Target: a DUF1540 domain-containing protein from Cellulosilyticum.

Target sequence: MPQLRCSAQNCAHNSEQCCCRGEIKVAGNEAQHSENTFCSNFYEDQGGARNAVSQEPTVQMNVGCEATNCTHNNNCNCAADSIDVSGYNACNCDDTCCSSFYPK

Starting minibinder: SYEELDRIFREELRRLITALINAESVEEVKRIARELSEVLRAMRASGSPWALRIKRAIKRVMIEYPMNGFKLEPLKEGLRRVLAEVNN

Predicted structure:
């Protein structure tokens, strides 16, 4: 289970660059570059003041991943020790990406 | 066909990227960026090779902006290069 750092601080699930979900899914089948990937679980915080769950953010989590061309991908799961998701000022999922993508 | 979709995307990108380069307020930037994000999503969904390549170029510029310390001129310079490619 990789450690996750996520810069999409306006995501409803983000707390101090960690994610409050137990798992995420990185989309981008046939991705050849980091920019072709995105976090499919991004949800823009629309001012509800509830971007945290009732428990602490999880540093490690299950990361499903459709980007089978990534060296870290093992049967559509991420086997990396740690990953970064970029998404500063993201408006939707497609504005995020896995910055740790590395092509085979 | 991809030709008609790409023509539509070029027209939208010309308008939005030019507007973003010339934006003078935080609210204008937010409005334009949100509209641009919707076009990029449609471009990805289209499957067009041209649209996917251009979307990647735009996304890289937008991701580099915070990495470059939020400097406006590098952002606008990157956007101008993409706009030139869109016009070709």

All structures and binding effects here are model predictions, so experiments might show something different.

## Step 1

Is the predicted effect of R34N+L40H on affinity enhancing, neutral or detrimental?

Detrimental. In the parent (the best design so far), binder R34 forms a salt bridge with target E44 and rests against C91, while binder L40 only grazes target D94. The variant cannot be placed reliably. Losing the bridge is a plausible cause, but neither change is tested alone.

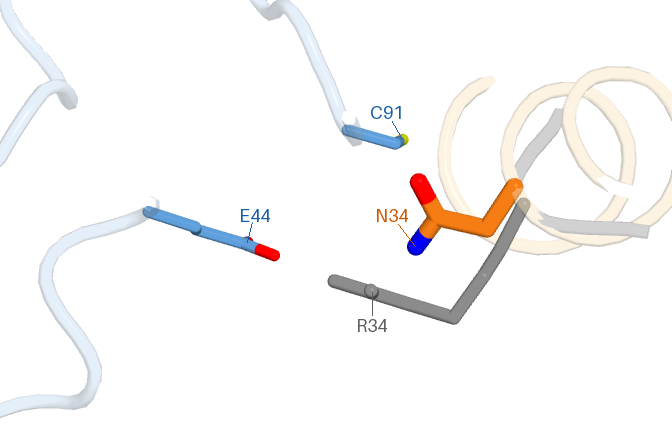
R34N overlaid on the parent's pose near target E44 and C91, with the old side chain gray, the new one orange and target residues blue. Each close-up shows one of several predicted models, with close polar atoms joined by dashes; the text follows the consensus of the predictions, so the two can differ.

## Step 2

Does R34L+R56K+R60D+P66L leave predicted binding better or worse than the parent's?

Far worse. The changes disturb contacts with target E44, C91, H33, E35 and Y88 at once, and no convincing complex emerges. Binder D60 may also repel the acidic target E35.

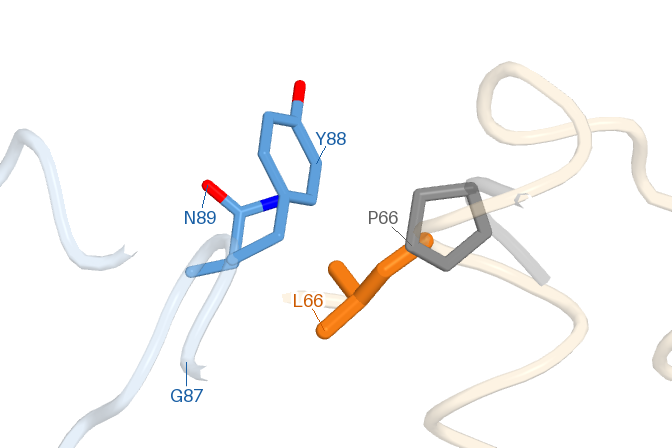
P66L overlaid on the parent's pose, with target G87, Y88 and N89.

## Step 3

Would the R41T variant be expected to bind less well than the parent?

No, about as well. Binder R41 only brushes target N92 and D94, whereas threonine hydrogen-bonds to both. Those bonds may merely offset the loss of positive charge near an aspartate. The parent stays.

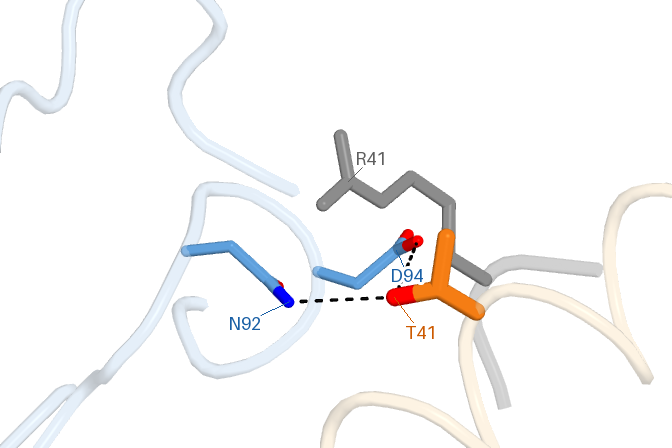
R41T with target N92 and D94.

## Step 4

What does R60K+F70A do to the modelled strength of the complex?

It strengthens it, and both changes are kept. Binder K60 lies against target E35 as the arginine did, while A70 gives up the phenylalanine's contact with target Y88. The backbone of binder M62, Y65 and M67 gains hydrogen bonds to target N89. Removing the ring may let helix 3 settle there, though neither change can be credited alone.

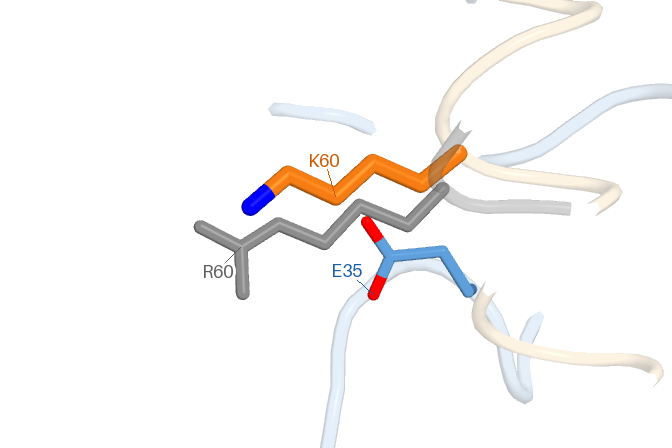
R60K with target E35.

## Step 5

Would R34E+R41Q+R44Y+E64A make predicted binding worse or better?

Worse. Binder R34 and R44 form salt bridges with target E44 and D94 respectively, which glutamate and tyrosine cannot replace. The other two positions make only glancing contact in the parent. The variant has no dependable pose, perhaps because helix 2 loses so much positive charge.

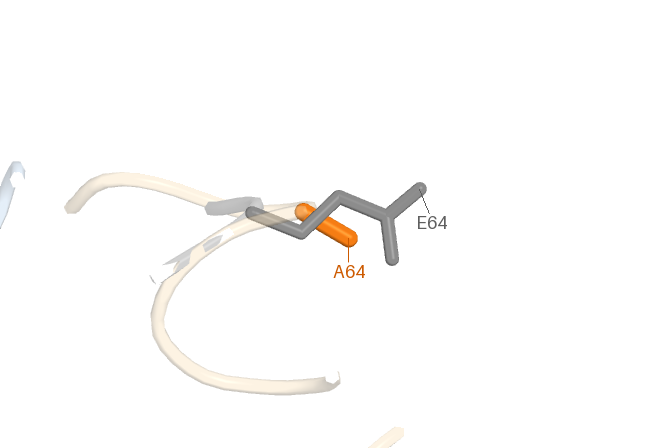
E64A overlaid on the parent's pose, with no target residue near enough to draw.

## Step 6

How should the computed effect of R44K on affinity be classed: enhancing, neutral or detrimental?

Enhancing, so K44 is carried forward. At this helix 2 position, both side chains lean on target D94 and form a salt bridge with it. The contacts do not explain the gain.

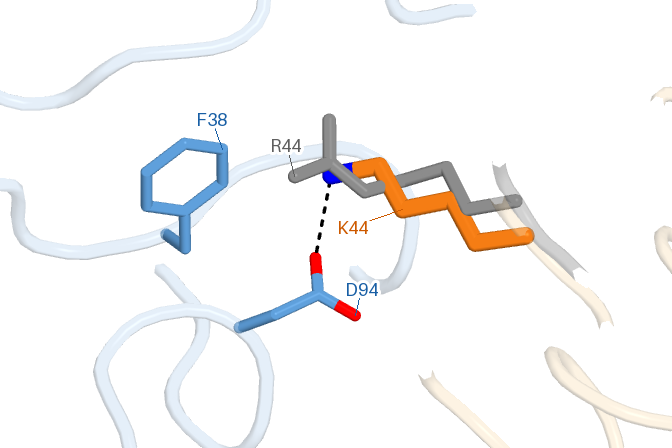
R44K with target F38 and D94.

## Step 7

Is the binder predicted to hold the target better or worse with R34E+K59L?

Far worse. Binder K59, on helix 3, hydrogen-bonds to the backbone of target E35, T37, D94 and T96, which a leucine side chain cannot do. Binder E34 would also face a like charge in target E44. Either could explain why no reliable pose is found.

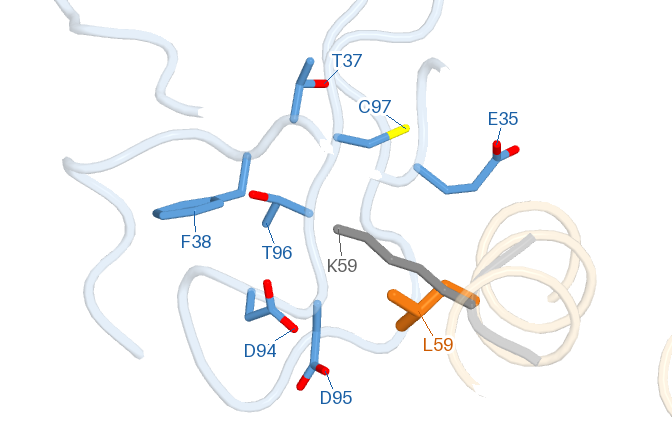
K59L overlaid on the parent's pose, with target residues including E35, T37, D94 and T96.

## Step 8

Would the P66G variant be predicted to bind less well than the parent?

No, far better, and it becomes the parent. Glycine only skims target Y88, where proline was packed, but binder Y65 now meets that ring. Binder K30 gains contact with target N89, and binder R56 a salt bridge with target E35. Some contacts go, including binder M62's backbone bond to target N89. Proline constrains a helix, so its removal may let helix 3 fit better.

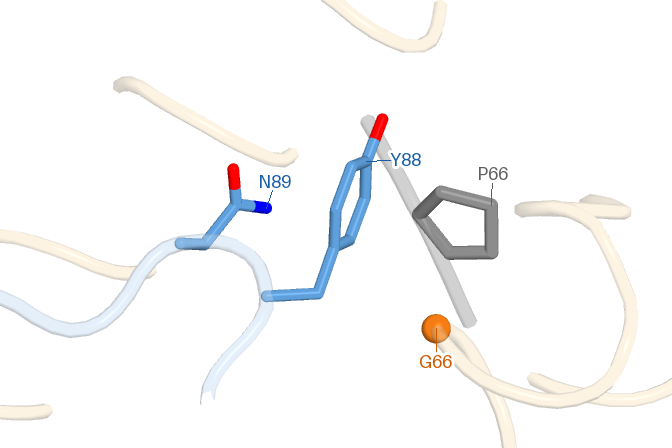
P66G with target Y88 and N89.

## Step 9

What does V26D+E38G+L40K+K55H do to the predicted strength of the complex?

It strengthens it, and all four changes are kept. On helix 2, D26 hydrogen-bonds to target Y88, which valine hardly reached. Binder K40 forms salt bridges with target D94 and D95 and bonds to the D94 backbone, where leucine had no lasting contact. Binder H55 trades a salt bridge with target D94 for a hydrogen bond and packing, and position 38 stays out of steady contact. The new lysine suits this acidic patch, but its share is not isolated.

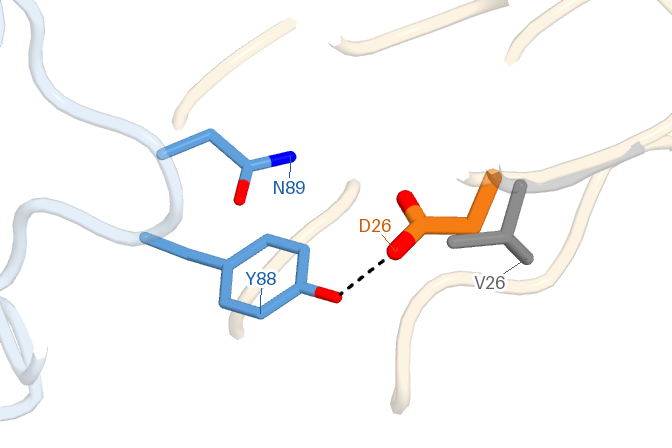
V26D with target Y88 and N89.

## Step 10

Hypothetically, would K30Y+K40H+I63Y+Y65N make computed binding worse or better?

Far worse. In the parent, these positions engage target N89, D94 and D95, S86 and C97, and Y88 respectively. The variant cannot be placed with confidence. Histidine, being mostly uncharged, probably forfeits the salt bridges, and tyrosine may be too large at binder position 63.

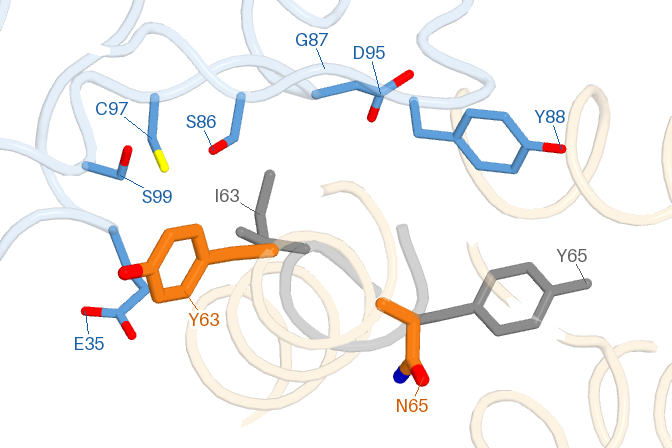
I63Y and Y65N with target residues including S86, Y88 and C97.

## Step 11

Is K40L+K44R+H55V+I63V enhancing, neutral or detrimental for predicted affinity?

Detrimental. The nonpolar L40 and V55 lose hold of the target's aspartates, binder R44 touches target D94 without a salt bridge, and V63 keeps target C97 but loses S86. Binder R41 gains bonds to target N92 and D94, apparently too little to compensate.

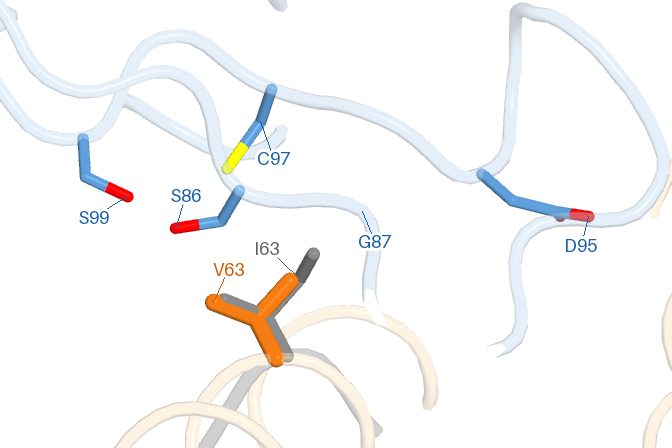
I63V with target residues including S86 and C97.

## Step 12

Does A70V leave modelled binding better or worse than the parent's?

Neither; it looks about equal, and A70 stays. In the current parent this loop alanine touches target Y88. Valine does the same, so its extra bulk seems to add little.

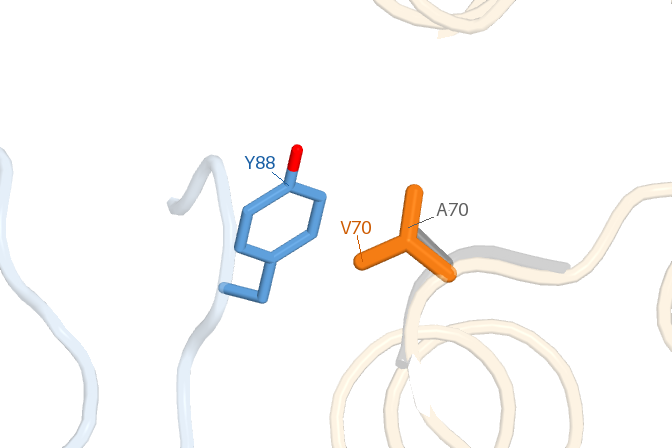
A70V with target Y88.

## Step 13

Would the R34L variant be expected to bind less well than the parent?

Yes, far less well. Leucine still sits against target C91 but cannot pair with target E44, and binder K40 loses its salt bridge with target D94. This lone change suggests that position 34 needs its charge, consistent with the earlier setbacks whenever R34 is replaced.

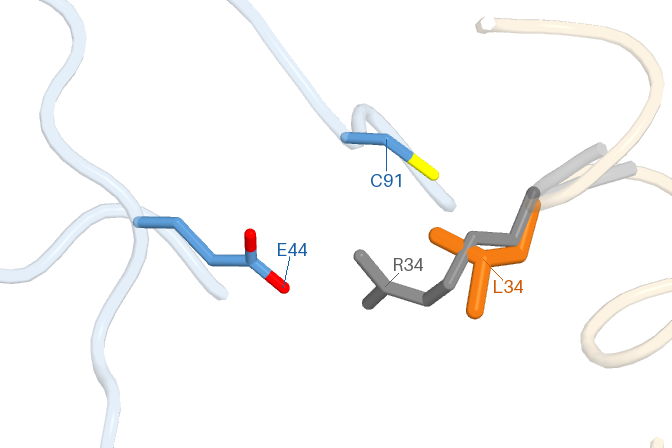
R34L with target E44 and C91.

## Step 14

What does D26Y+K60R do to the computed strength of the complex?

Nothing notable, so the parent stays. Binder position 26 loses its hydrogen bond and packing with target Y88, and binder K30 leaves target N89, while R60 preserves contact with target E35. The lost contacts appear dispensable, unless the arginine offsets them.

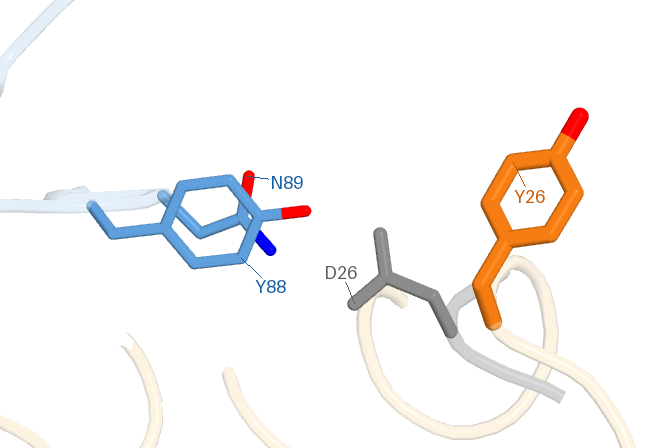
D26Y with target Y88 and N89.

## Step 15

Would S37R make this binder's predicted grip on the target worse or better?

Far worse. On helix 2, serine hydrogen-bonds to target N92 and D95 and touches C91; arginine retains only the C91 contact. Salt bridges from binder K40 to target D94 and from binder R56 to target E35 also vanish. The long side chain probably disrupts a close fit, despite its suitable charge.

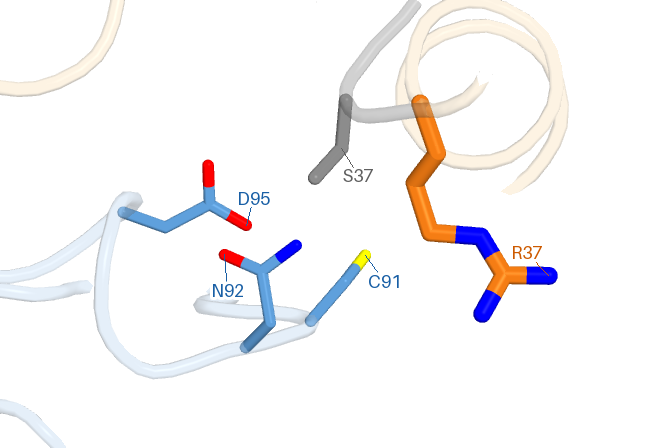
S37R with target C91, N92 and D95.

## Step 16

Is the modelled effect of R34I+K59I+Y65K+M67Q on affinity enhancing, neutral or detrimental?

Strongly detrimental. Isoleucine can reproduce neither binder R34's bridge to target E44 nor binder K59's bonds to the target backbone. Binder Y65's ring is also taken from target Y88, while M67 had little contact to lose. No trustworthy pose results, and the causes cannot be separated.

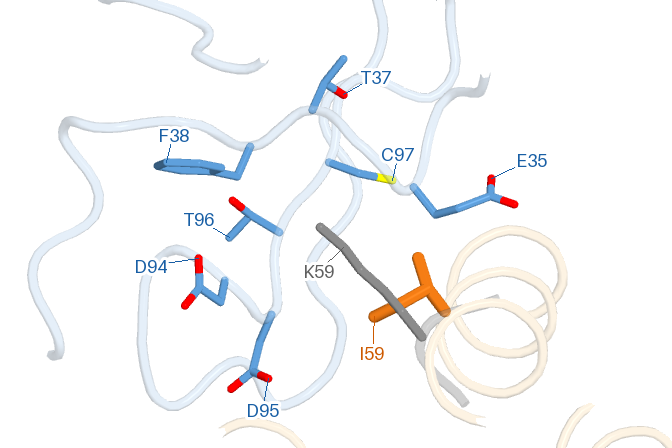
K59I with target residues including E35, T37, D94 and T96.

## Step 17

Does I63F leave predicted binding better or worse than the parent's?

Far worse. On helix 3, isoleucine nestles against target S86 and C97, whereas phenylalanine keeps only C97. The ring may be a poor fit. The smaller valine also loses S86, which suggests that shape matters here as well as hydrophobicity.

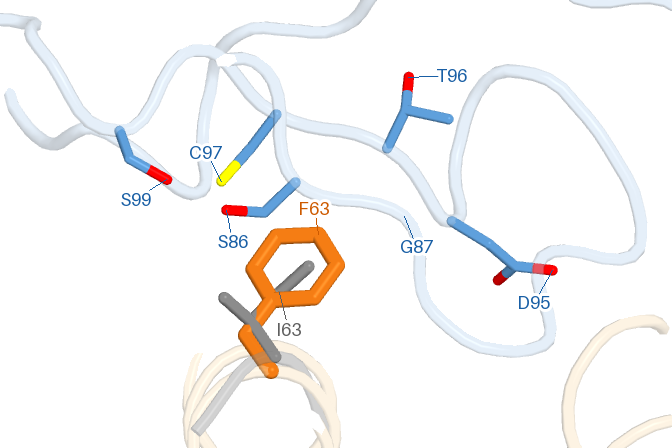
I63F with target residues including S86 and C97.

## What the target wants

The best design is the one from step 9, predicted to bind far better than the start. It carries V26D+E38G+L40K+R44K+K55H+R60K+P66G+F70A.

Final sequence: SYEELDRIFREELRRLITALINAESDEEVKRIARELSGVKRAMKASGSPWALRIHRAIKKVMIEYGMNGAKLEPLKEGLRRVLAEVNN

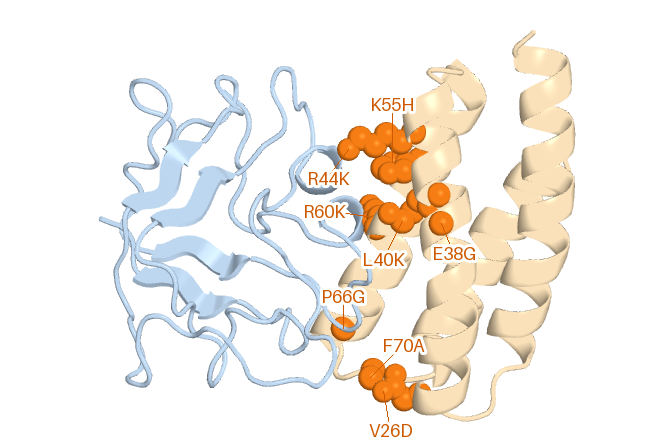
The final complex, with the target pale blue, the binder pale orange and side chains that differ from the start as orange spheres.

The predictions favor positive side chains on helices 2 and 3 facing the target's acids: binder R34 for target E44, binder K40 and K44 for the target's D94 and D95 patch, and binder R56 for target E35. They also favor keeping binder K59 bonded to the target backbone, although it is only ever replaced alongside other changes.

Single changes give the clearest guidance for the binder: arginine at 34, a small hydrogen-bonding serine at 37, lysine over arginine at 44, isoleucine at 63, and glycine over proline at 66, which brings binder Y65 against target Y88. Binder positions 26, 41 and 70 appear more tolerant. The predictions argue against removing the charge at 34, putting a bulky residue at 37 or an aromatic one at 63, and making the partners of target D94 nonpolar.